Mutating a nanobody against a Geomonas SRPBCC domain-containing protein

Target, an SRPBCC domain-containing protein from Geomonas: MKMKPVTLETPLQTSFDRVAPLLADFSLYSQWNPVFPRVTPLGDDGRHDLVVHLPGMEIFHVTASLVTAEPGHVFWKSRLFFSGLLAWTFSCRIVTQASDRLLFQQRSEFTGLLAPLFCLALNRPAVSGLEELSRAVRRWGEKGNVRCLKC

Starting nanobody binder, numbered sequentially along the chain: QVQLQESGGGLVQPGGSLRLSCAASGFTSTPAIMGWFRQAPGKEREFVAASRLSSGRTNYADSVKGRFTISTDNAKNTVYLQMNSLNSGDTAVYYCAAALAYPPSVSSSRIYLYWGQGTQVTVSS

All structures and binding outcomes here are computed predictions, with no experiments behind them.

Candidate 1. Does Ser55→Ala in the binder improve or worsen predicted binding to the target? Result: It worsens it. The mutation removes a hydroxyl from CDR2, and with it a possible hydrogen-bonding group. Neither version can be placed reliably on the target, so contacts cannot explain the drop. The starting design remains the template, the best design so far.

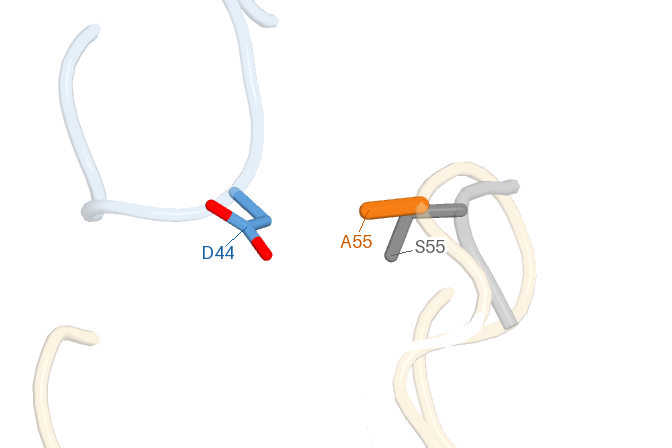
Ser55→Ala near target Asp44, with the old side chain in gray, the new one in orange and the target in blue. Here and below, any dashes link polar atoms that lie close in one sampled model; the text follows the consensus of the predictions, so the two can differ.

Candidate 2. True or false: Ser55→Thr + Arg57→Tyr strengthens predicted binding. Result: False; it gets weaker. In CDR2, threonine keeps a hydroxyl but adds a methyl branch, while tyrosine replaces a positive charge with an aromatic ring. The binding position is still uncertain, and neither mutation is kept.

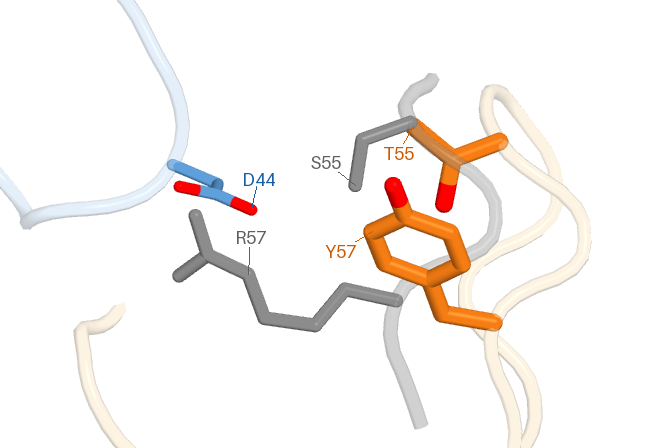
Ser55→Thr + Arg57→Tyr, shown with target Asp44.

Candidate 3. What consequence does Arg57→Tyr alone have for binding? Result: Predicted binding becomes weaker. Replacing this arginine is unfavorable even with binder Ser55 intact. Its charge or reach may be useful, but there is no dependable model of the complex to confirm that. The template is unchanged.

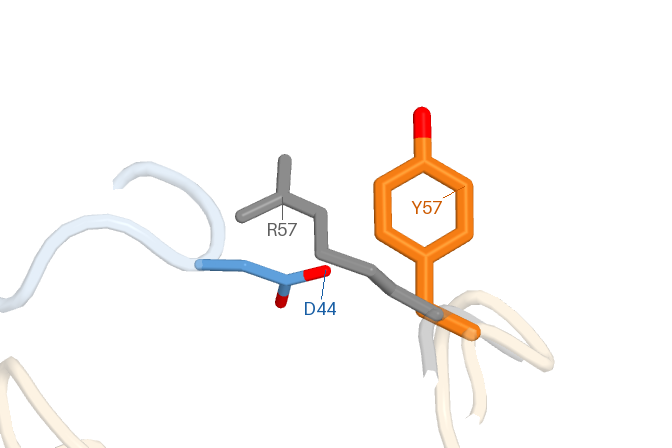
Arg57→Tyr, shown with target Asp44.

Candidate 4. How does Leu100→Met affect the binder's recognition of the target? Result: Predicted recognition improves greatly. The binder previously had no well-defined placement and now has one. Met100, in CDR3, rests against target Asp25, and its backbone hydrogen-bonds to the backbone of target Phe26. Leucine has the same backbone groups, so the advantage may lie in methionine's unbranched, flexible side chain letting the loop settle closer. This candidate becomes the template.

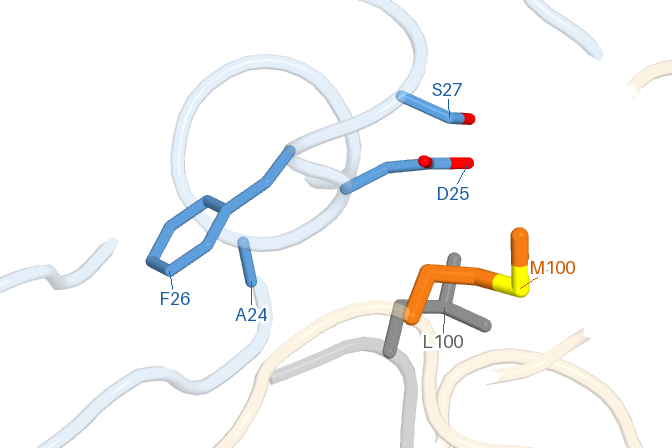
Leu100→Met beside target Ala24, Asp25, Phe26 and Ser27.

Candidate 5. Does Tyr102→His + Ile111→Val improve or worsen modelled binding? Result: It improves it. In CDR3, Tyr102 lies against target Phe26, Pro41 and His48, whereas the smaller histidine keeps only Pro41. Binder residue 111 just grazes target Ala69 before and after. Elsewhere, binder Arg52 gains a hydrogen bond to the backbone of target Asp44. Smaller side chains may let the loops seat better, though neither mutation can be credited separately. Both join Met100 in the template.

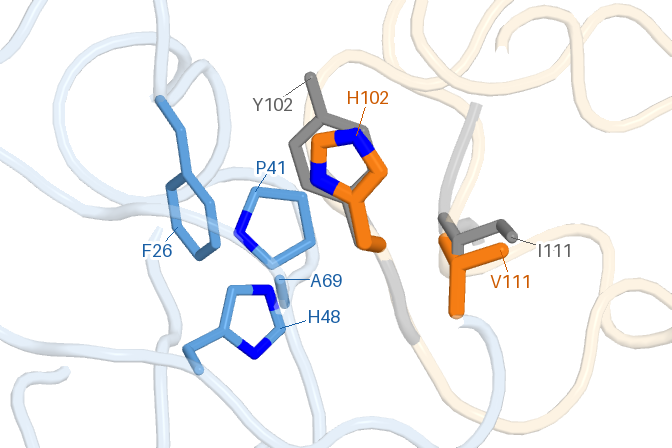
Tyr102→His + Ile111→Val with target Phe26, Pro41, His48 and Ala69.

Candidate 6. True or false: Pro104→Leu is expected to strengthen binding. Result: False; predicted binding weakens. The CDR3 proline sits against Gly46 in a target loop, while leucine meets the neighboring Asp45 instead. Binder Arg52 also loses its hydrogen bond to the target Asp44 backbone. A greasy side chain beside a carboxylate is plausibly a poor exchange for proline's compact fit. The template keeps Pro104.

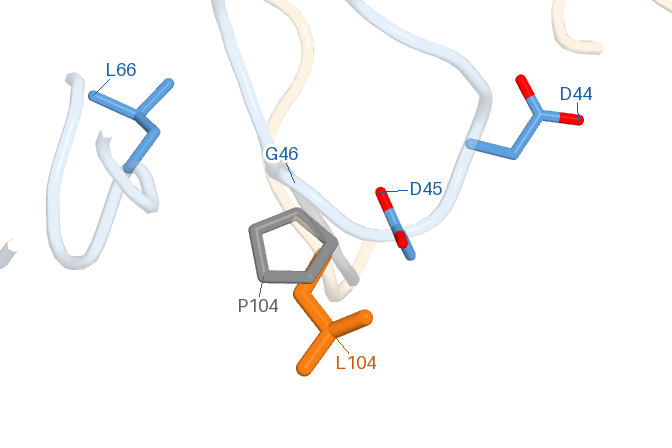
Pro104→Leu with target Asp44, Asp45, Gly46 and Leu66.

Candidate 7. What does Pro104→Lys do to binding? Result: Predicted binding is essentially unchanged. Like leucine, lysine moves the contact from target Gly46 to Asp45, but here the binder's Arg52 hydrogen bond survives. A positive side chain may suit this acidic loop better than leucine does, although no salt bridge to Asp45 appears. The mutation is not adopted.

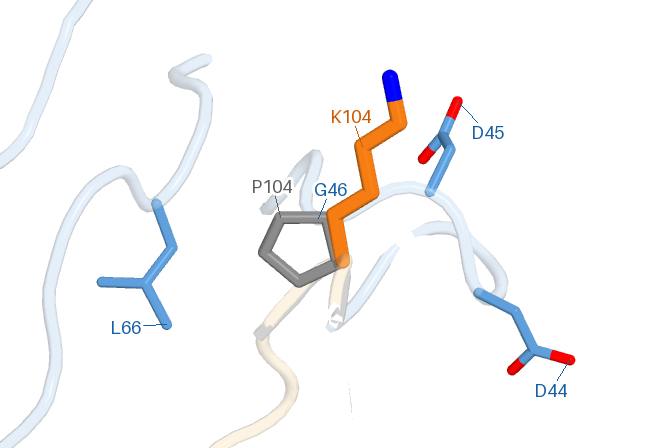
Pro104→Lys with target Asp44, Asp45, Gly46 and Leu66.

Candidate 8. What is the effect of Ser105→Arg on recognition of the target? Result: Modelled recognition looks much the same. Neither side chain makes a lasting contact with the target from this CDR3 position. The added length and charge probably have no partner to act on. Ser105 stays in the template.

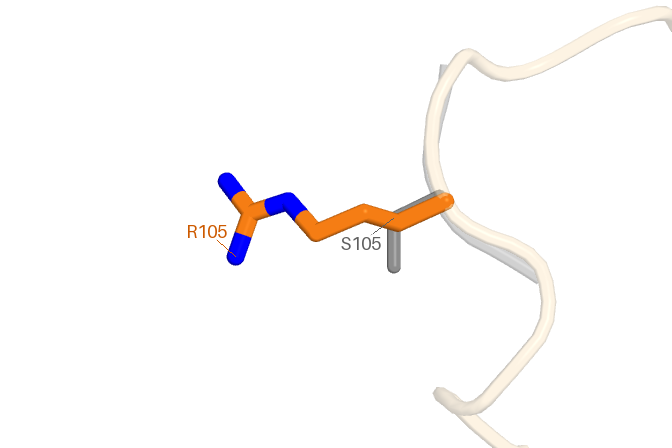
Ser105→Arg, with no target residue near enough to be drawn.

Candidate 9. Is predicted binding better or worse with His102→Leu? Result: Far worse. Histidine lies against Pro41 in a target strand, whereas leucine ends up against the charged target Asp44. Binder Met100 loses its backbone hydrogen bond to target Phe26, and binder Pro104 leaves target Gly46. Both tyrosine and histidine reach Pro41, suggesting that a flat aromatic ring suits the proline and helps position CDR3. The template retains His102.

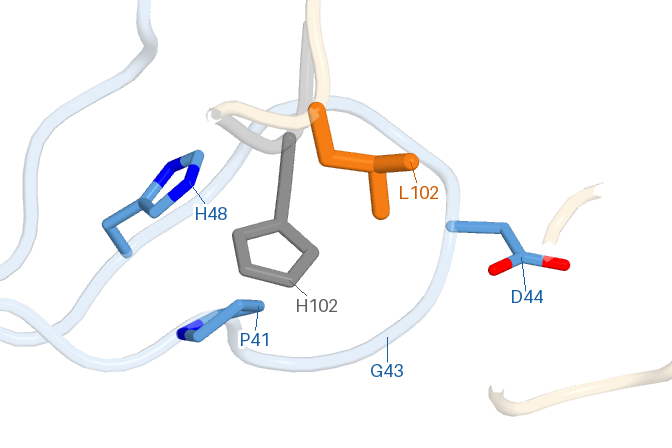
His102→Leu with target Pro41, Gly43, Asp44 and His48.

Candidate 10. True or false: Leu53→Pro + Pro103→Leu strengthens computed binding. Result: False; it is essentially unchanged. CDR2 residue 53 has no persistent target contact in either form. In CDR3, Pro103 only brushes target Asp44 and Leu66, while leucine settles against target Leu66 and Thr68. However, the hydrogen bonds from binder Arg52 to target Asp44 and from binder Met100 to target Phe26 disappear. The new packing may offset those losses. Neither mutation is carried forward.

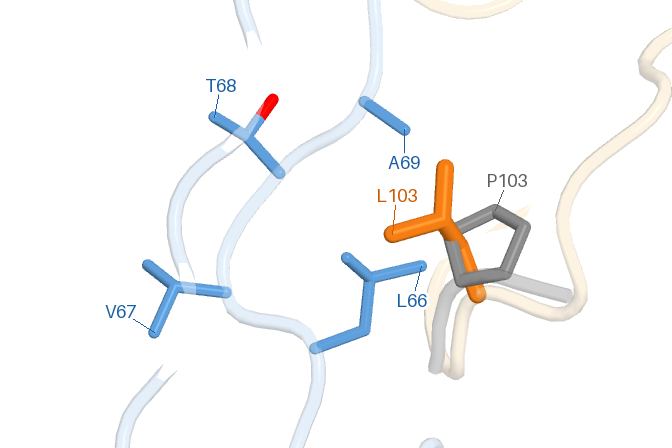
Pro103→Leu with target Leu66, Val67, Thr68 and Ala69.

Candidate 11. What consequence does Pro103→Leu + Val111→Ile have for binding? Result: Practically none is predicted. Leu103 again meets target Leu66 and Thr68, and the restored Ile111 skims target Ala69 just as valine does. Binder Leu113 gains contact with target Glu70, but the binder loses Met100's backbone bond to target Phe26 and Pro104's contact with target Gly46. Contacts seem to be redistributed without a net benefit, and the template stands.

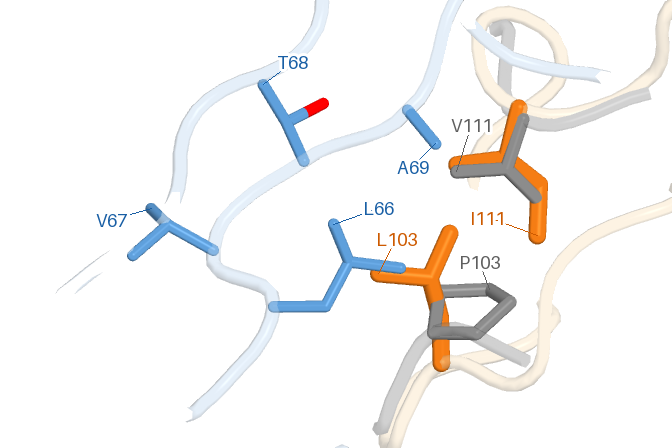
Pro103→Leu + Val111→Ile with target Leu66, Val67, Thr68 and Ala69.

Candidate 12. How does recognition of the target respond to Thr28→Leu? Result: It is predicted to stay about the same. In CDR1, threonine lightly touches target Ser27, while the longer leucine leans on target Arg147. Leucine can pack against an arginine but cannot pair with its charge, which may be why the new contact adds little. The template keeps Thr28.

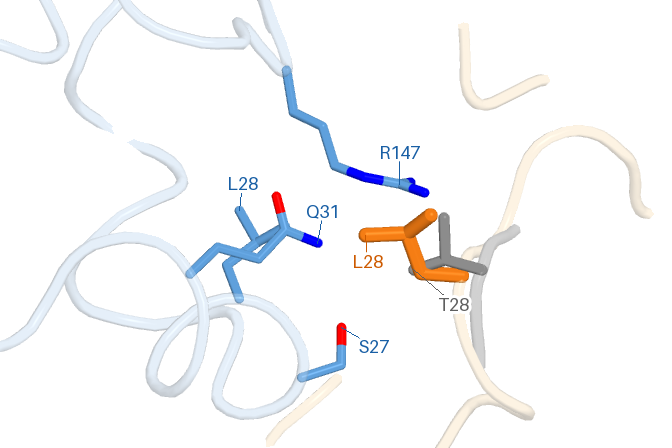
Thr28→Leu with target Ser27, Leu28, Gln31 and Arg147.

Candidate 13. Does Phe27→Leu help or hurt predicted binding? Result: Neither; it looks neutral. This CDR1 residue has no stable contact with the target, whether aromatic or aliphatic. Its binder neighbor Thr28 gains a hydrogen bond to target Ser27, but that brings no clear benefit, perhaps because it only replaces bonds to water. The mutation is set aside.

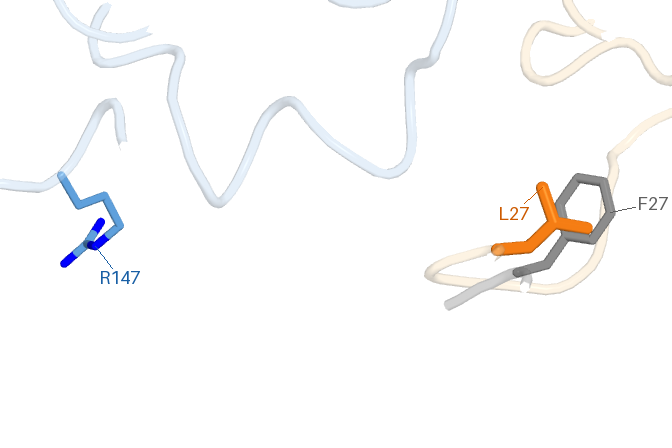
Phe27→Leu, shown with target Arg147.

Candidate 14. True or false: Arg57→Asn + Leu113→Trp strengthens modelled binding. Result: False; it gets much weaker. Binder Arg57 forms a salt bridge with target Asp44, which asparagine reduces to a hydrogen bond. In CDR3, Leu113 fits against target Ala24, Asp25 and Pro71. Tryptophan keeps Ala24 and Pro71 and spreads onto Ala20, Pro21 and Glu70, but leaves Asp25. The hydrogen bonds from binder Met100 to target Phe26 and from binder Tyr114 to target Asp25 are lost too. The missing charge, the bulky ring or both could be responsible. The template keeps Arg57 and Leu113.

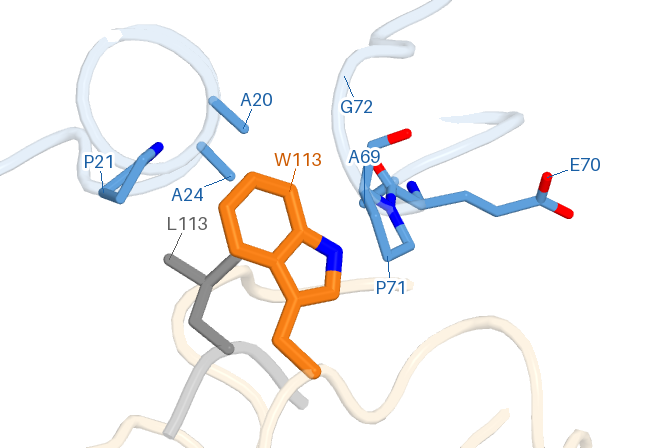
Leu113→Trp with target Ala20, Pro21, Ala24, Glu70 and Pro71 among the surrounding residues.

Candidate 15. What happens to binding with Ser54→Arg + Pro103→Leu? Result: Computed binding is about the same. In CDR2, Ser54 has no consistent target partner, whereas arginine reaches target Pro41. Leu103 trades proline's glancing contacts for packing against target Leu66, Thr68 and Ala69. The contacts do not explain why this extra packing brings no gain. Neither mutation enters the template.

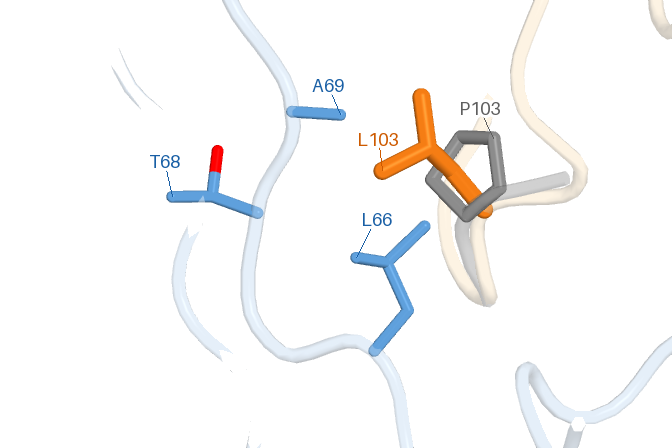
Pro103→Leu with target Leu66, Thr68 and Ala69.

Candidate 16. How does Arg52→His + Tyr114→Phe affect recognition of the target? Result: Predicted recognition suffers badly. In CDR2, histidine still lies against target Asp44 but lacks arginine's hydrogen bond to its backbone. In CDR3, phenylalanine has no hydroxyl, and tyrosine's hydrogen bond to target Asp25 gives way to a faint touch. Binder His102 gains a backbone hydrogen bond with target Gly46, but Met100's bond to target Phe26 and Pro104's packing against Gly46 vanish. Loosening the hold on both aspartates is a likely cause, though the mutations' shares cannot be separated. Both are dropped.

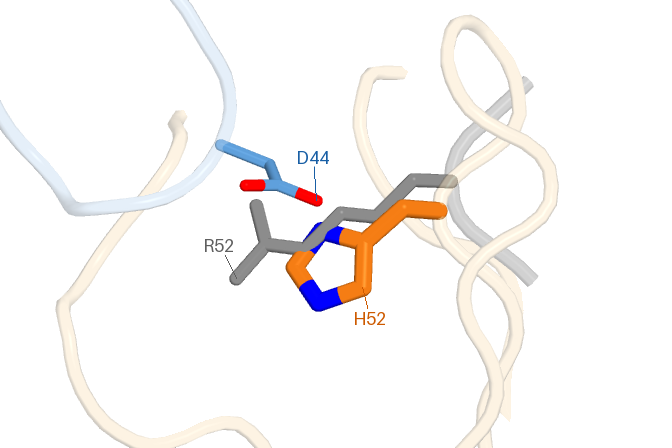
Arg52→His beside target Asp44.

Candidate 17. Does Ser55→Ile + Tyr114→Leu improve or worsen expected binding? Result: It worsens it sharply. In the template, Ser55 hydrogen-bonds to target Asp44 and Tyr114 to target Asp25. Both replacements have hydrocarbon side chains that cannot make such bonds, and the binder no longer takes up a reliable position. Losing polar partners for the aspartates may be the reason, but neither mutation is isolated here. The template is unchanged.

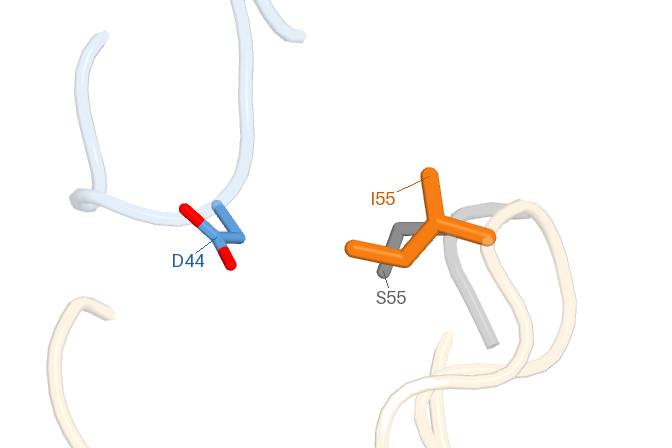
Ser55→Ile, shown with target Asp44.

Candidate 18. True or false: Tyr114→Ile alone strengthens predicted binding. Result: False; it becomes far weaker. Isoleucine gives up the hydrogen bond to target Asp25 and only grazes target Arg147, while binder Met100 loses its backbone bond to target Phe26. This single mutation shows that Tyr114 matters in its own right, probably because its ring holds a hydroxyl within reach of Asp25. The template keeps the tyrosine.

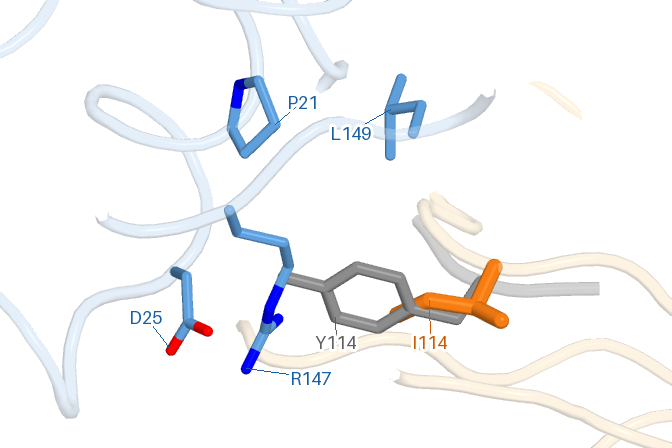
Tyr114→Ile with target Pro21, Asp25, Arg147 and Leu149.

The best design overall is candidate 5, which carries Leu100→Met + Tyr102→His + Ile111→Val. Its predicted binding is far better than that of the starting design, and its interface is modelled with confidence.

Final sequence: QVQLQESGGGLVQPGGSLRLSCAASGFTSTPAIMGWFRQAPGKEREFVAASRLSSGRTNYADSVKGRFTISTDNAKNTVYLQMNSLNSGDTAVYYCAAAMAHPPSVSSSRVYLYWGQGTQVTVSS

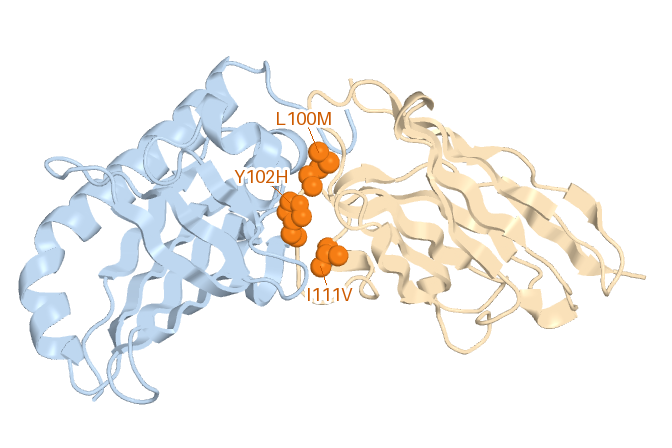
The whole final complex, with the target in pale blue, the binder in pale orange and the side chains that differ from the start as orange spheres.

What does this target want from a binder? The predictions favor polar partners for the target's loop residues Asp44 and Asp25. CDR2 surrounds Asp44, with Arg52 bonding to its backbone, Ser55 adding a hydrogen bond and Arg57 forming a salt bridge. CDR3 supplies Tyr114 to hydrogen-bond with Asp25. Every candidate that replaces any of these binder residues fares worse, although Arg52 is never changed alone.

Elsewhere in CDR3, the predictions favor a close fit of shape. Flexible Met100, the source of the largest gain, lies against target Asp25 and bonds to the backbone of Phe26, which binder Ala101 also touches. Position 102 appears to need an aromatic ring against target Pro41, with histidine in the best design. Compact Pro104 meets target Gly46, and lysine is tolerated in its place. Medium-sized, nonpolar Leu113 covers target Ala24, Asp25 and Pro71, while binder Arg110 rests against target Glu70.

The predictions argue against hydrocarbon side chains at binder positions 55 and 114, loss of the charge at 57, and leucine at 100, 102 or 104. Tryptophan at 113 is suspect, but appears only alongside another mutation. Candidates with changes at 27, 28, 53, 54, 103 and 105 come out about even, several despite new contacts. Touching more of this target is therefore not enough to improve predicted binding, and keeping the hydrogen bonds and charge pairing around its aspartates appears to matter more.